# Redesigning a minibinder against a DMP19-family protein, one change at a time

The target is the DNA mimic protein DMP19 C-terminal domain-containing protein, from bacteria.

Target sequence: MGIFNAPREYPKVFEPYWDDFNFYDGRAAWLKSIEKIPDKAVNLFAVHCLHAEVHNGGFGQYFFNSTGTSAPEAVRGFGAIGMSEVASLIEDAMAVLGSPYPCDTTDARRDRLETLDEDFDFGDFDDRFYELADTEQFFRKLPKFVPFADRYAAQG

Starting design: MSKEERILKQYEKISKRQFKKAEKDYKLFKKISDFEEIEEAFIEFFETYEKAGDTLEAKEKINRLYLELTMKLEIELENKLEE

Predicted structure:
């Protein structure tokens, strides 16, 4: 569903740090970029980015893009907002690419994606994510994760 | 085809999807808002997409701008509803 579905408060928590987040230069650079950012902001940023990618083109897109560098923090973030089943789903999707998940570089992750069976896709994971955390329709409905993220954002 | 060429082809597919989504969102945005910062973000995204070369750096910049655009739109919708 489109970005104009409803008001959201949680992005205000990470927006001040937007220019600091760096998942483009590998895992080490990502970890360095967030070392002075509050955990709440990192968690909500990672949740935002995962949702934006998966909503647009599924887990396949998310893992292909540099955004997938922050997948461990997206798992942590969905857990922190109270959606442990979504956090587990993301972990299961990451495990398709290997244990440990190839987060050191985007190239390593892309190499793993190319080794998957030609008939594999993340469709089942995508459908579960849409059911658990996103909107069931492409109507004007608030994605299911947003109330959880907003409540977490409001906690002191 | 080289590894880099395969990666660039997949990025082009993704960037094209993001561009089409941003075009739809821009039409909606213009109906409900005149917030200059967000309009500038749309313009920067569209110009970056149209001028992008065939390098990984260029394609990653497009993705970064898309994620930033989505954040700014979500904030603007919240501000609009508070009125």
């Amino acid at each position: 569903m489109g970005i104009f579905n409803a008001p959201r408060e949680y992005p205000k928590v990470f927006e001040p740090y937007w220019d600091d987040f760096n998942f483009y230069d590998g895992r080490a650079a990502w970890l360095k970029s967030i070392e002075k950012i509050p955990d709440k902001a990192v968690n909500l940023f990672a949740v935002h980015c995962l949702h934006a990618e998966v909503h647009n083109g599924g887990f396949g897109q998310y893992f292909f893009n540099s955004t997938g560098t922050s997948a461990p923090e997206a798992v942590r973030g969905f857990g922190a907002i109270g959606m442990s089943e979504v956090a587990s789903l993301i972990e299961d999707a990451m495990a398709v690419l290997g244990s440990p998940y190839p987060c050191d570089t985007t190239d390593a992750r892309r190499d793993r994606l190319e080794t998957l069976d030609e008939d594999f896709d993340f469709g089942d994971f995508d459908d579960r994510f849409y059911e658990l955390a996103d909107t069931e329709q492409f109507f004007r409905k608030l994605p299911k994760f947003v109330p959880f993220a907003d409540r977490y954002a409001a906690q002191g | 085809m080289s590894k880099e060429e395969r990666i660039l082809k997949q990025y082009e597919k993704i960037s094209k999807r993001q561009f089409k989504k941003a075009e739809k969102d821009y039409k909606l945005f213009k109906k409900i808002s005149d917030f200059e910062e967000i309009e500038e973000a749309f313009i920067e995204f569209f110009e970056t997409y149209e001028k992008a070369g065939d390098t990984l750096e260029a394609k990653e910049k497009i993705n970064r701008l898309y994620l930033e655009l989505t954040m700014k739109l979500e904030i603007e919708l919240e501000n609009k509803l508070e009125e």

Every structure and every binding outcome below is a computed estimate, not a measurement, and would need experiments to confirm it.

1. The first design carries E60W/E78D, both on the binder's helix 3, and is expected to be a weaker binder than the incumbent, which here is the starting design. In the incumbent, Glu60 packs against target Tyr24 and hydrogen-bonds to target Ser66, while Glu78 rests on target Arg8, with target Asp150 close by as a like charge. The model places neither new side chain with confidence. Tryptophan's much greater bulk may fit poorly at position 60, but the two changes cannot be separated. The starting design stays.

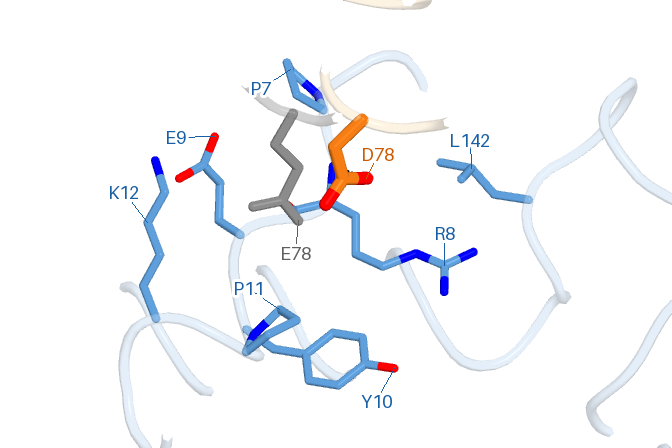
E78D on the binder, with the old side chain in gray, the new one in orange and target residues, including Arg8, Glu9 and Leu142, in blue. Each close-up shows one of several predicted models, with close polar atoms joined by dashes; the text counts only contacts that most of the models share.

2. Next comes L67A/T70F, again on helix 3 and again built on the starting design. It comes out behind in the prediction. Leu67 packs against target Trp18, Phe23 and Glu53, and Thr70 hydrogen-bonds to target His48. Neither replacement gets a reliable placement, so its new contacts cannot be read. Alanine is probably too small to fill leucine's place, though the larger phenylalanine at 70 could equally be at fault. The incumbent is unchanged.

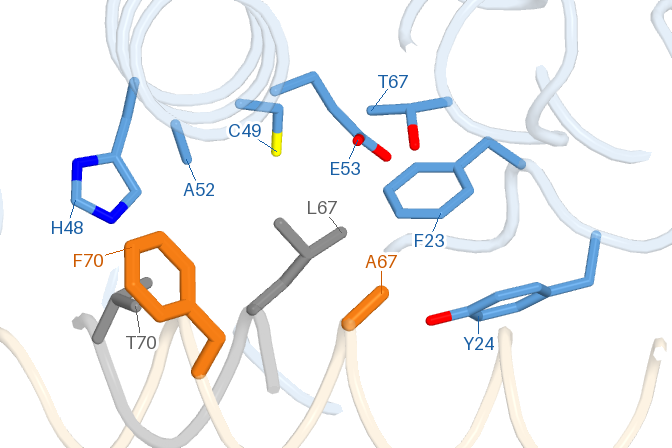
L67A/T70F on the binder, near target Phe23, His48, Cys49 and Glu53.

3. Q10F/K21P moves to helix 1, and predicted binding is greatly reduced. Gln10 packs against target Phe64, whereas Lys21 makes only slight contact with target Asn56. Little contact is therefore at stake at position 21, and the likelier trouble is proline itself, which tends to break a helix when placed in its middle. Neither new residue is confidently placed, and the part played by Phe10 stays unknown. The starting design remains the incumbent.

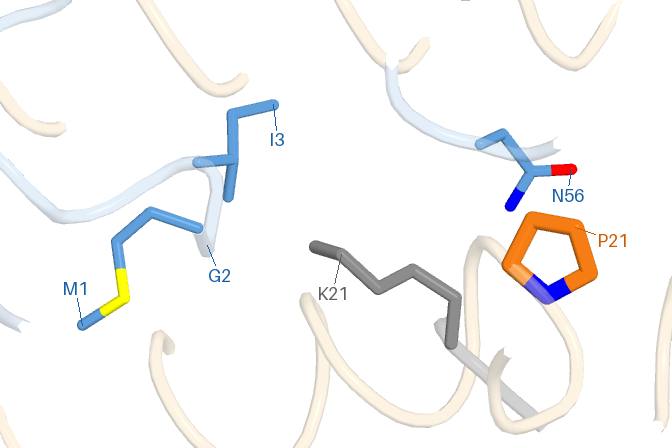
K21P on the binder, laid onto the earlier design's pose, near target Asn56 and Ile3.

4. K3W/R17Q, also on helix 1, is predicted to destabilize the complex. Lys3 forms a salt bridge with target Asp111; Arg17 packs on target Asn56 and hydrogen-bonds to target Gln61. Both changes remove a positive charge, and tryptophan cannot form the salt bridge that lysine does, which may account for some of the loss. The new side chains have no dependable positions, so the shares of the two changes are unclear. The incumbent stands.

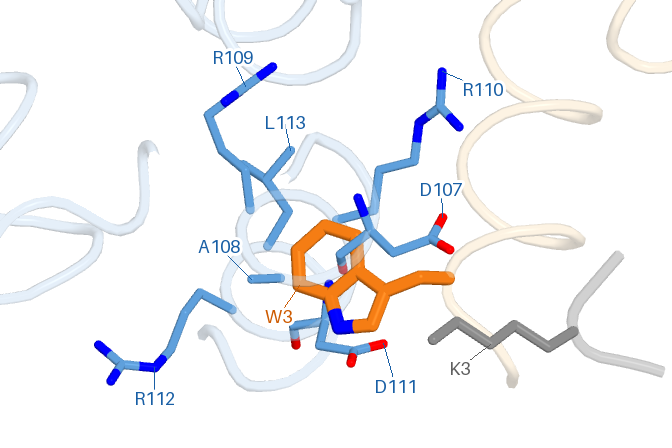
K3W on the binder, laid onto the earlier design's pose, near target Asp107, Arg110 and Asp111.

5. L67Y returns to helix 3 as a single change, and the design is expected to be a much weaker binder. Leu67 sits against target Trp18, Phe23 and Glu53, and the model finds no trustworthy position for tyrosine there. Since nothing else differs, the penalty belongs to this substitution. Tyrosine is larger than leucine and carries a polar hydroxyl, so it may simply not fit the same space. The starting design is kept.

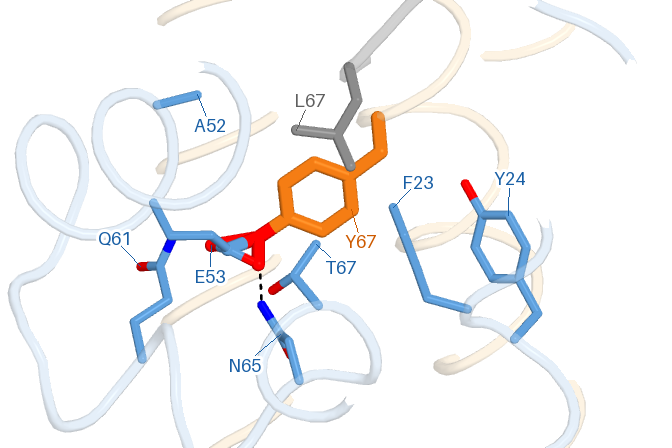
L67Y on the binder, near target Phe23, Tyr24, Ala52 and Glu53.

6. E12R/N63H pairs a helix 1 change with one on helix 3, and predicted binding is improved. Position 12 has no steady contact with the target before or after. Asn63 hydrogen-bonds to target Glu53, Asn65 and Thr67; His63 keeps the first two bonds, adds one to target Tyr24, and packs against Phe23, Glu53, Asn65 and Thr67. Histidine's aromatic, polar ring plausibly suits this mixed surface, though Arg12 may also contribute. This design becomes the incumbent.

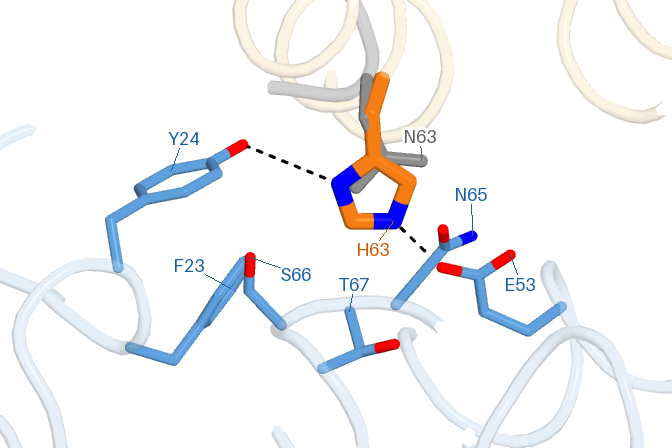
N63H on the binder, near target Phe23, Tyr24, Glu53, Asn65 and Thr67.

7. Built on that, Y11Q/R17L leaves predicted binding essentially unchanged. On helix 1, Gln11 still packs on target Phe64 but loses tyrosine's hydrogen bond to target Arg110. Leu17 gives up Arg17's packing on Asn56 and Gly57 and its hydrogen bond to Gln61, leaving only a bond from its own backbone to Asn56. The contacts alone do not explain why these losses cost so little. With no gain, the incumbent stays as it was.

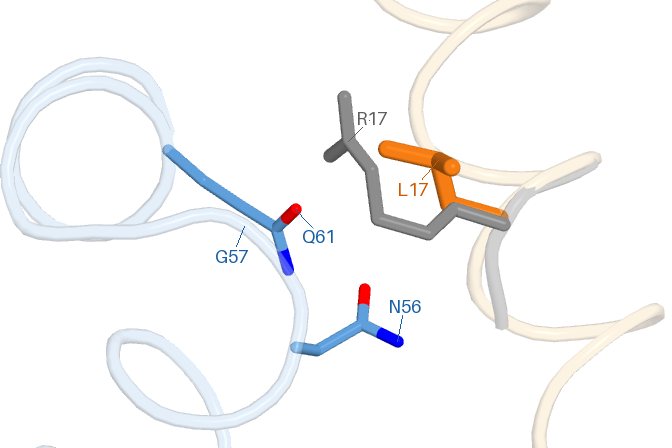
R17L on the binder, near target Asn56, Gly57 and Gln61.

8. E74I, a lone change on helix 3, comes out far ahead in the prediction. Glu74 already packs on target Phe138; Ile74 does so too and adds target Tyr10. Nearby, binder Ile32 now reaches target Phe139, and Glu78 reaches Leu142. A greasy side chain probably suits these aromatic neighbors better than a charged one. His63 loses its hydrogen bond to Asn65, evidently a price worth paying in the model. This design is the new incumbent.

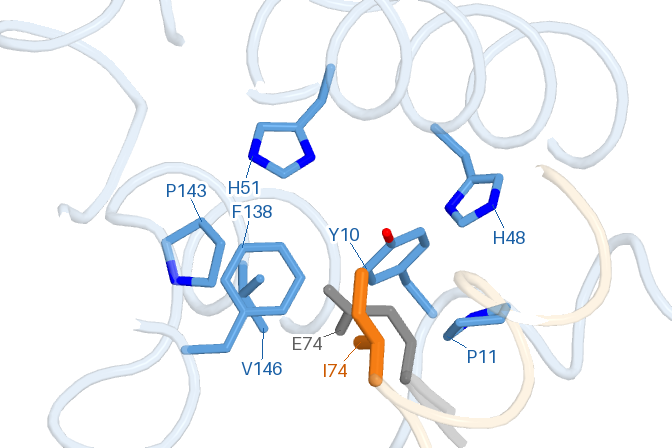
E74I on the binder, near target Tyr10, Pro11 and Phe138.

9. D25E/L77F changes helix 1 and helix 3 together, and the design is expected to be a weaker binder. Glu25 only grazes target Phe139, where Asp25 packed on it. Phe77 keeps leucine's contacts with Phe138 and Phe139 and extends to Arg140, Lys141 and Leu142. The count of neighbors rises while the prediction falls, so these contacts do not settle the cause, and neither change can be blamed alone. The incumbent holds.

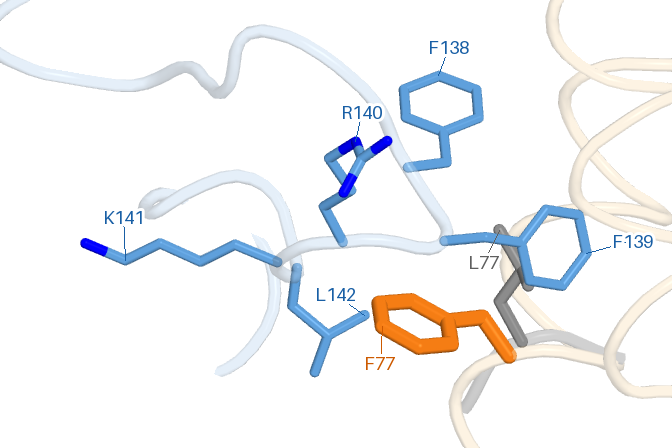
L77F on the binder, near target Phe138, Phe139, Arg140 and Leu142.

10. F29L/E78Q also spans helices 1 and 3, and is predicted to destabilize the complex. Leu29 still packs on target Phe139, but binder Ile32 loses its own contact there. Gln78 keeps Glu78's packing on target Glu9, Leu142 and Val146 and swaps the like-charge approach to Asp150 for a hydrogen bond. That looks favorable on paper, so the loss may come from replacing an aromatic ring at 29 with a smaller side chain. The incumbent is retained.

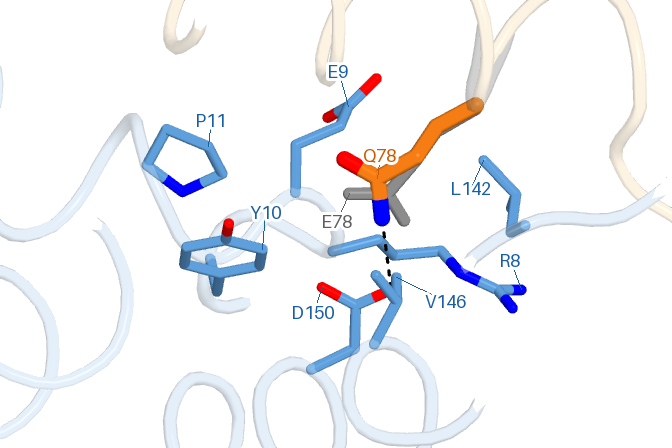
E78Q on the binder, near target Glu9, Leu142, Val146 and Asp150.

11. L67Y/E68A puts two neighboring changes on helix 3, and predicted binding is sharply reduced. In the incumbent, Leu67 packs on target Trp18, Phe23 and Cys49, and its backbone hydrogen-bonds to His48; Glu68 packs on Trp18. Neither replacement is placed with confidence. Tyr67 was just as costly on its own in the starting design, so its size is a reasonable suspect here, while the effect of Ala68 stays hidden. The incumbent survives.

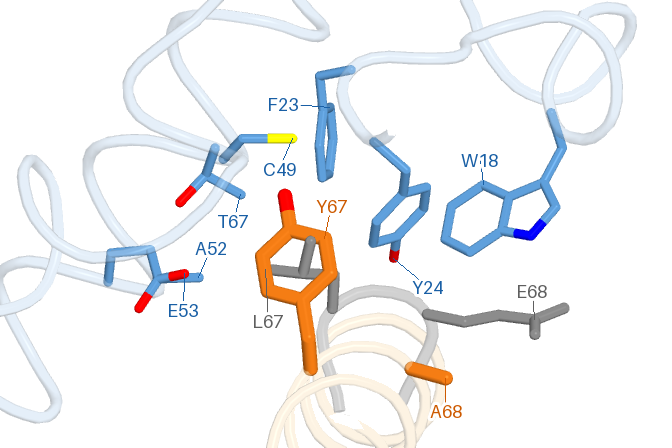
L67Y/E68A on the binder, near target Trp18, Phe23, Cys49 and Glu53.

12. E78L tests the same helix 3 glutamate alone, and it comes out behind in the prediction. Leu78 packs on target Glu9, Leu142 and Val146, just as Glu78 does, and it removes the like charge near Asp150. The one listed loss is next door, where binder Ile75 no longer packs on Glu9. These contacts do not really explain why glutamate is preferred. The design is set aside.

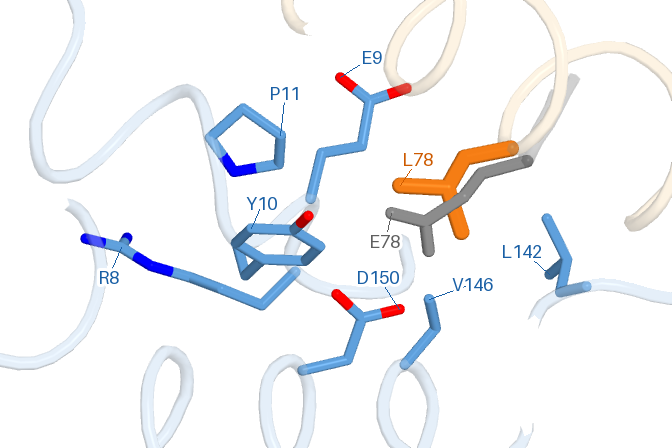
E78L on the binder, near target Glu9, Leu142, Val146 and Asp150.

13. L77Y/N79Y adds two tyrosines to helix 3, and the design is expected to be a much weaker binder. Leu77 packs on target Phe138 and Phe139, but Tyr77 keeps only Phe139. Position 79 makes marginal contact either way, moving from Glu9 to Ala6 and Arg8. Binder Ile75 also loses Glu9 and Lys12, and Glu78 loses Glu9. The added bulk may disturb this packing, though which tyrosine matters more is unresolved. The incumbent remains.

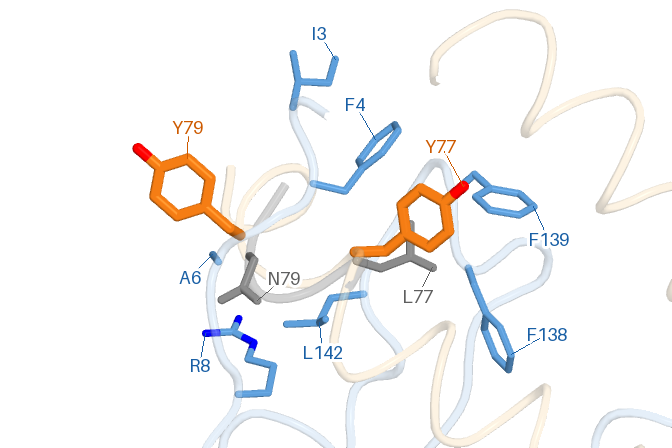
L77Y/N79Y on the binder, near target Ala6, Arg8, Phe138 and Phe139.

14. Y11F/K59Y joins a helix 1 change to one on helix 3, and this design is expected to be a stronger binder. Tyr11 packs on target Phe64 and hydrogen-bonds to Arg110; Phe11 gives up that bond but packs on both residues. Position 59 has no steady target contact before or after. Phenylalanine's less polar ring may suit packing here, but Tyr59's contribution cannot be excluded. Both changes are carried forward in a new incumbent.

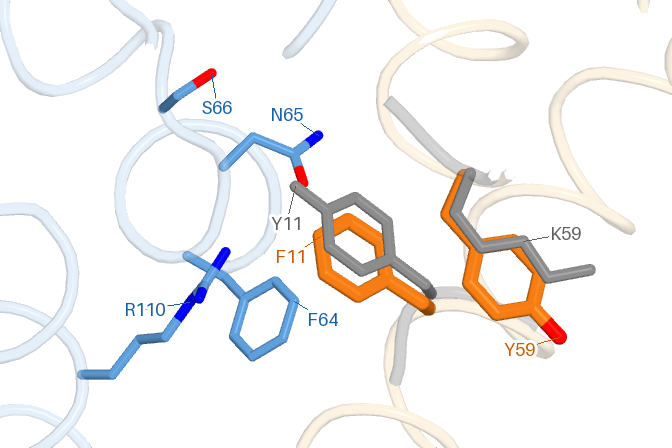
Y11F/K59Y on the binder, near target Phe64, Asn65, Ser66 and Arg110.

15. R64D, on helix 3, gives reduced predicted binding. Arg64's side chain hydrogen-bonds to the target backbone at Trp18 and Phe21 and packs on Tyr24. Asp64 keeps only the packing. Aspartate is much shorter, which probably explains the lost bonds. New hydrogen bonds from binder His63 to Asn65 and from binder Tyr66 to Asn56 do not make up the difference, and His63 leaves Phe23. The incumbent keeps its arginine.

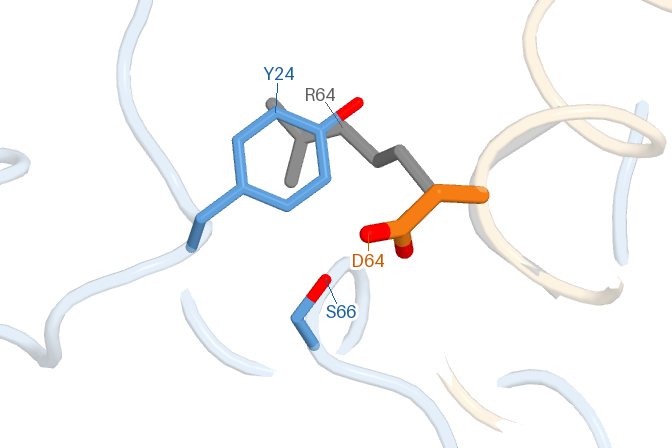
R64D on the binder, with the old binder laid onto the new pose, near target Tyr24 and Ser66.

16. L28E, on helix 1, makes almost no difference to predicted binding. Leu28 packs on target Phe139, and so does Glu28. The carbon chain of glutamate may supply enough contact to stand in for leucine, even though its end is charged. With nothing gained, the incumbent is not replaced.

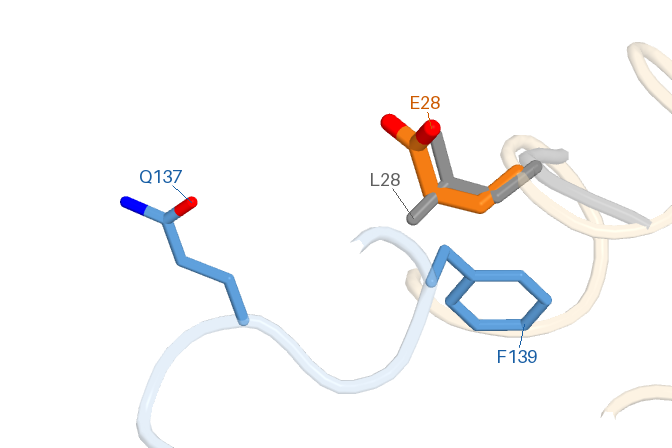
L28E on the binder, near target Gln137 and Phe139.

17. R64N revisits the helix 3 arginine, and the design falls far behind in the prediction. Asn64, like Asp64, still packs on target Tyr24 but loses the bonds to the backbone of Trp18 and Phe21, again plausibly because it is too short. This time the whole pose shifts: on helix 1, Ile7 loses Arg110, Ile14 loses Gln61 and Arg17 loses Asn56. New packing by Arg6 and Phe35 does not compensate. The incumbent stays.

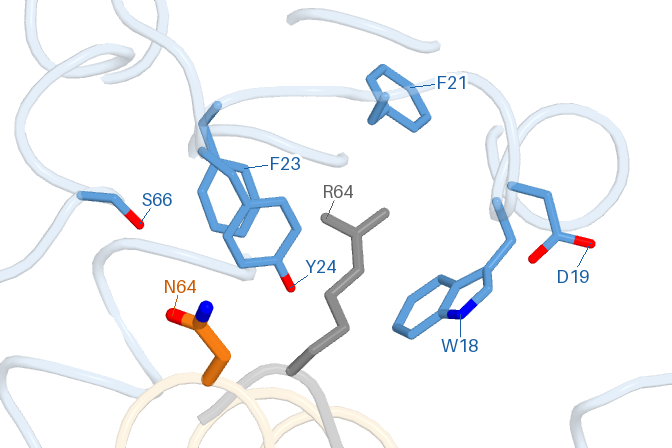
R64N on the binder, near target Trp18, Phe21, Phe23 and Tyr24.

18. L73R, on helix 3, is predicted to destabilize the complex severely. Leu73 packs on target Phe139, while Arg73 finds no steady contact at all. Binder Asp25, Phe29 and Ile32 lose Phe139 as well. A long, charged side chain is probably a poor substitute for leucine beside this aromatic ring. The incumbent is left in place.

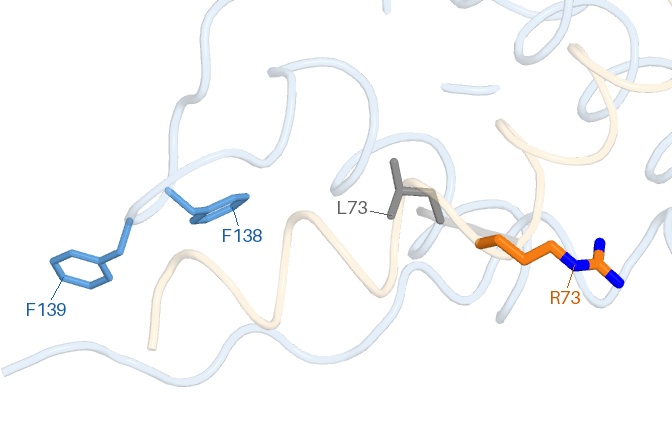
L73R on the binder, near target Phe138 and Phe139.

The best design overall is therefore the one carrying E12R/N63H, E74I and Y11F/K59Y, and it is expected to be a much stronger binder than the starting design.

Final design: MSKEERILKQFRKISKRQFKKAEKDYKLFKKISDFEEIEEAFIEFFETYEKAGDTLEAYEKIHRLYLELTMKLIIELENKLEE

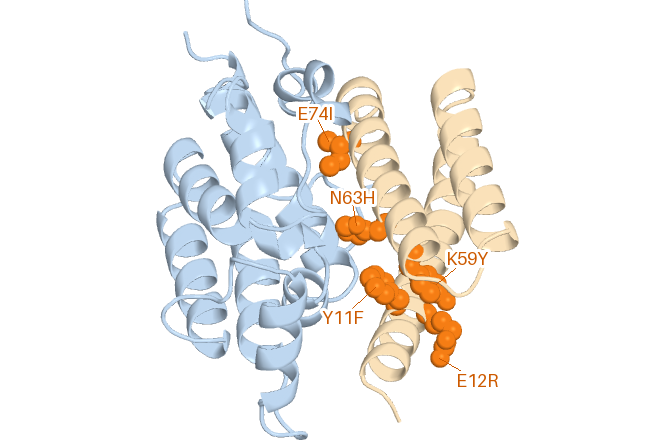
The whole final complex, with the target in pale blue, the binder in pale orange and the side chains that differ from the start as orange spheres.

What does this target want from a binder? The predictions favor a greasy patch against Tyr10, Phe138 and Phe139. Isoleucine at 74 has the clearest support, since it was changed alone. Leucine at 73 should stay, as arginine there costs a great deal. Leucine at 77 also looks best kept, though both aromatic replacements were tried alongside other changes. Position 28 is more forgiving and accepts glutamate.

Around Trp18 and Phe23, position 67 needs leucine. Tyrosine fails there even alone, and alanine fares poorly in a pair. Position 64 needs a side chain that can reach the target's backbone, as arginine does; aspartate and asparagine both fall short. Histidine at 63 and phenylalanine at 11 fit their surroundings well, but each arrived with a partner, so their credit is shared.

At the target's acidic residues, Lys3 and Arg6 form salt bridges with Asp111 and Glu114. Keeping Lys3 seems prudent, though its one replacement was paired, and Arg6 was never varied. Glutamate at 78 is worth keeping despite nearby Asp150, because leucine alone does worse for reasons the contacts leave open. The predictions also advise against proline within helix 1, with the caution that it was tried only beside a second change.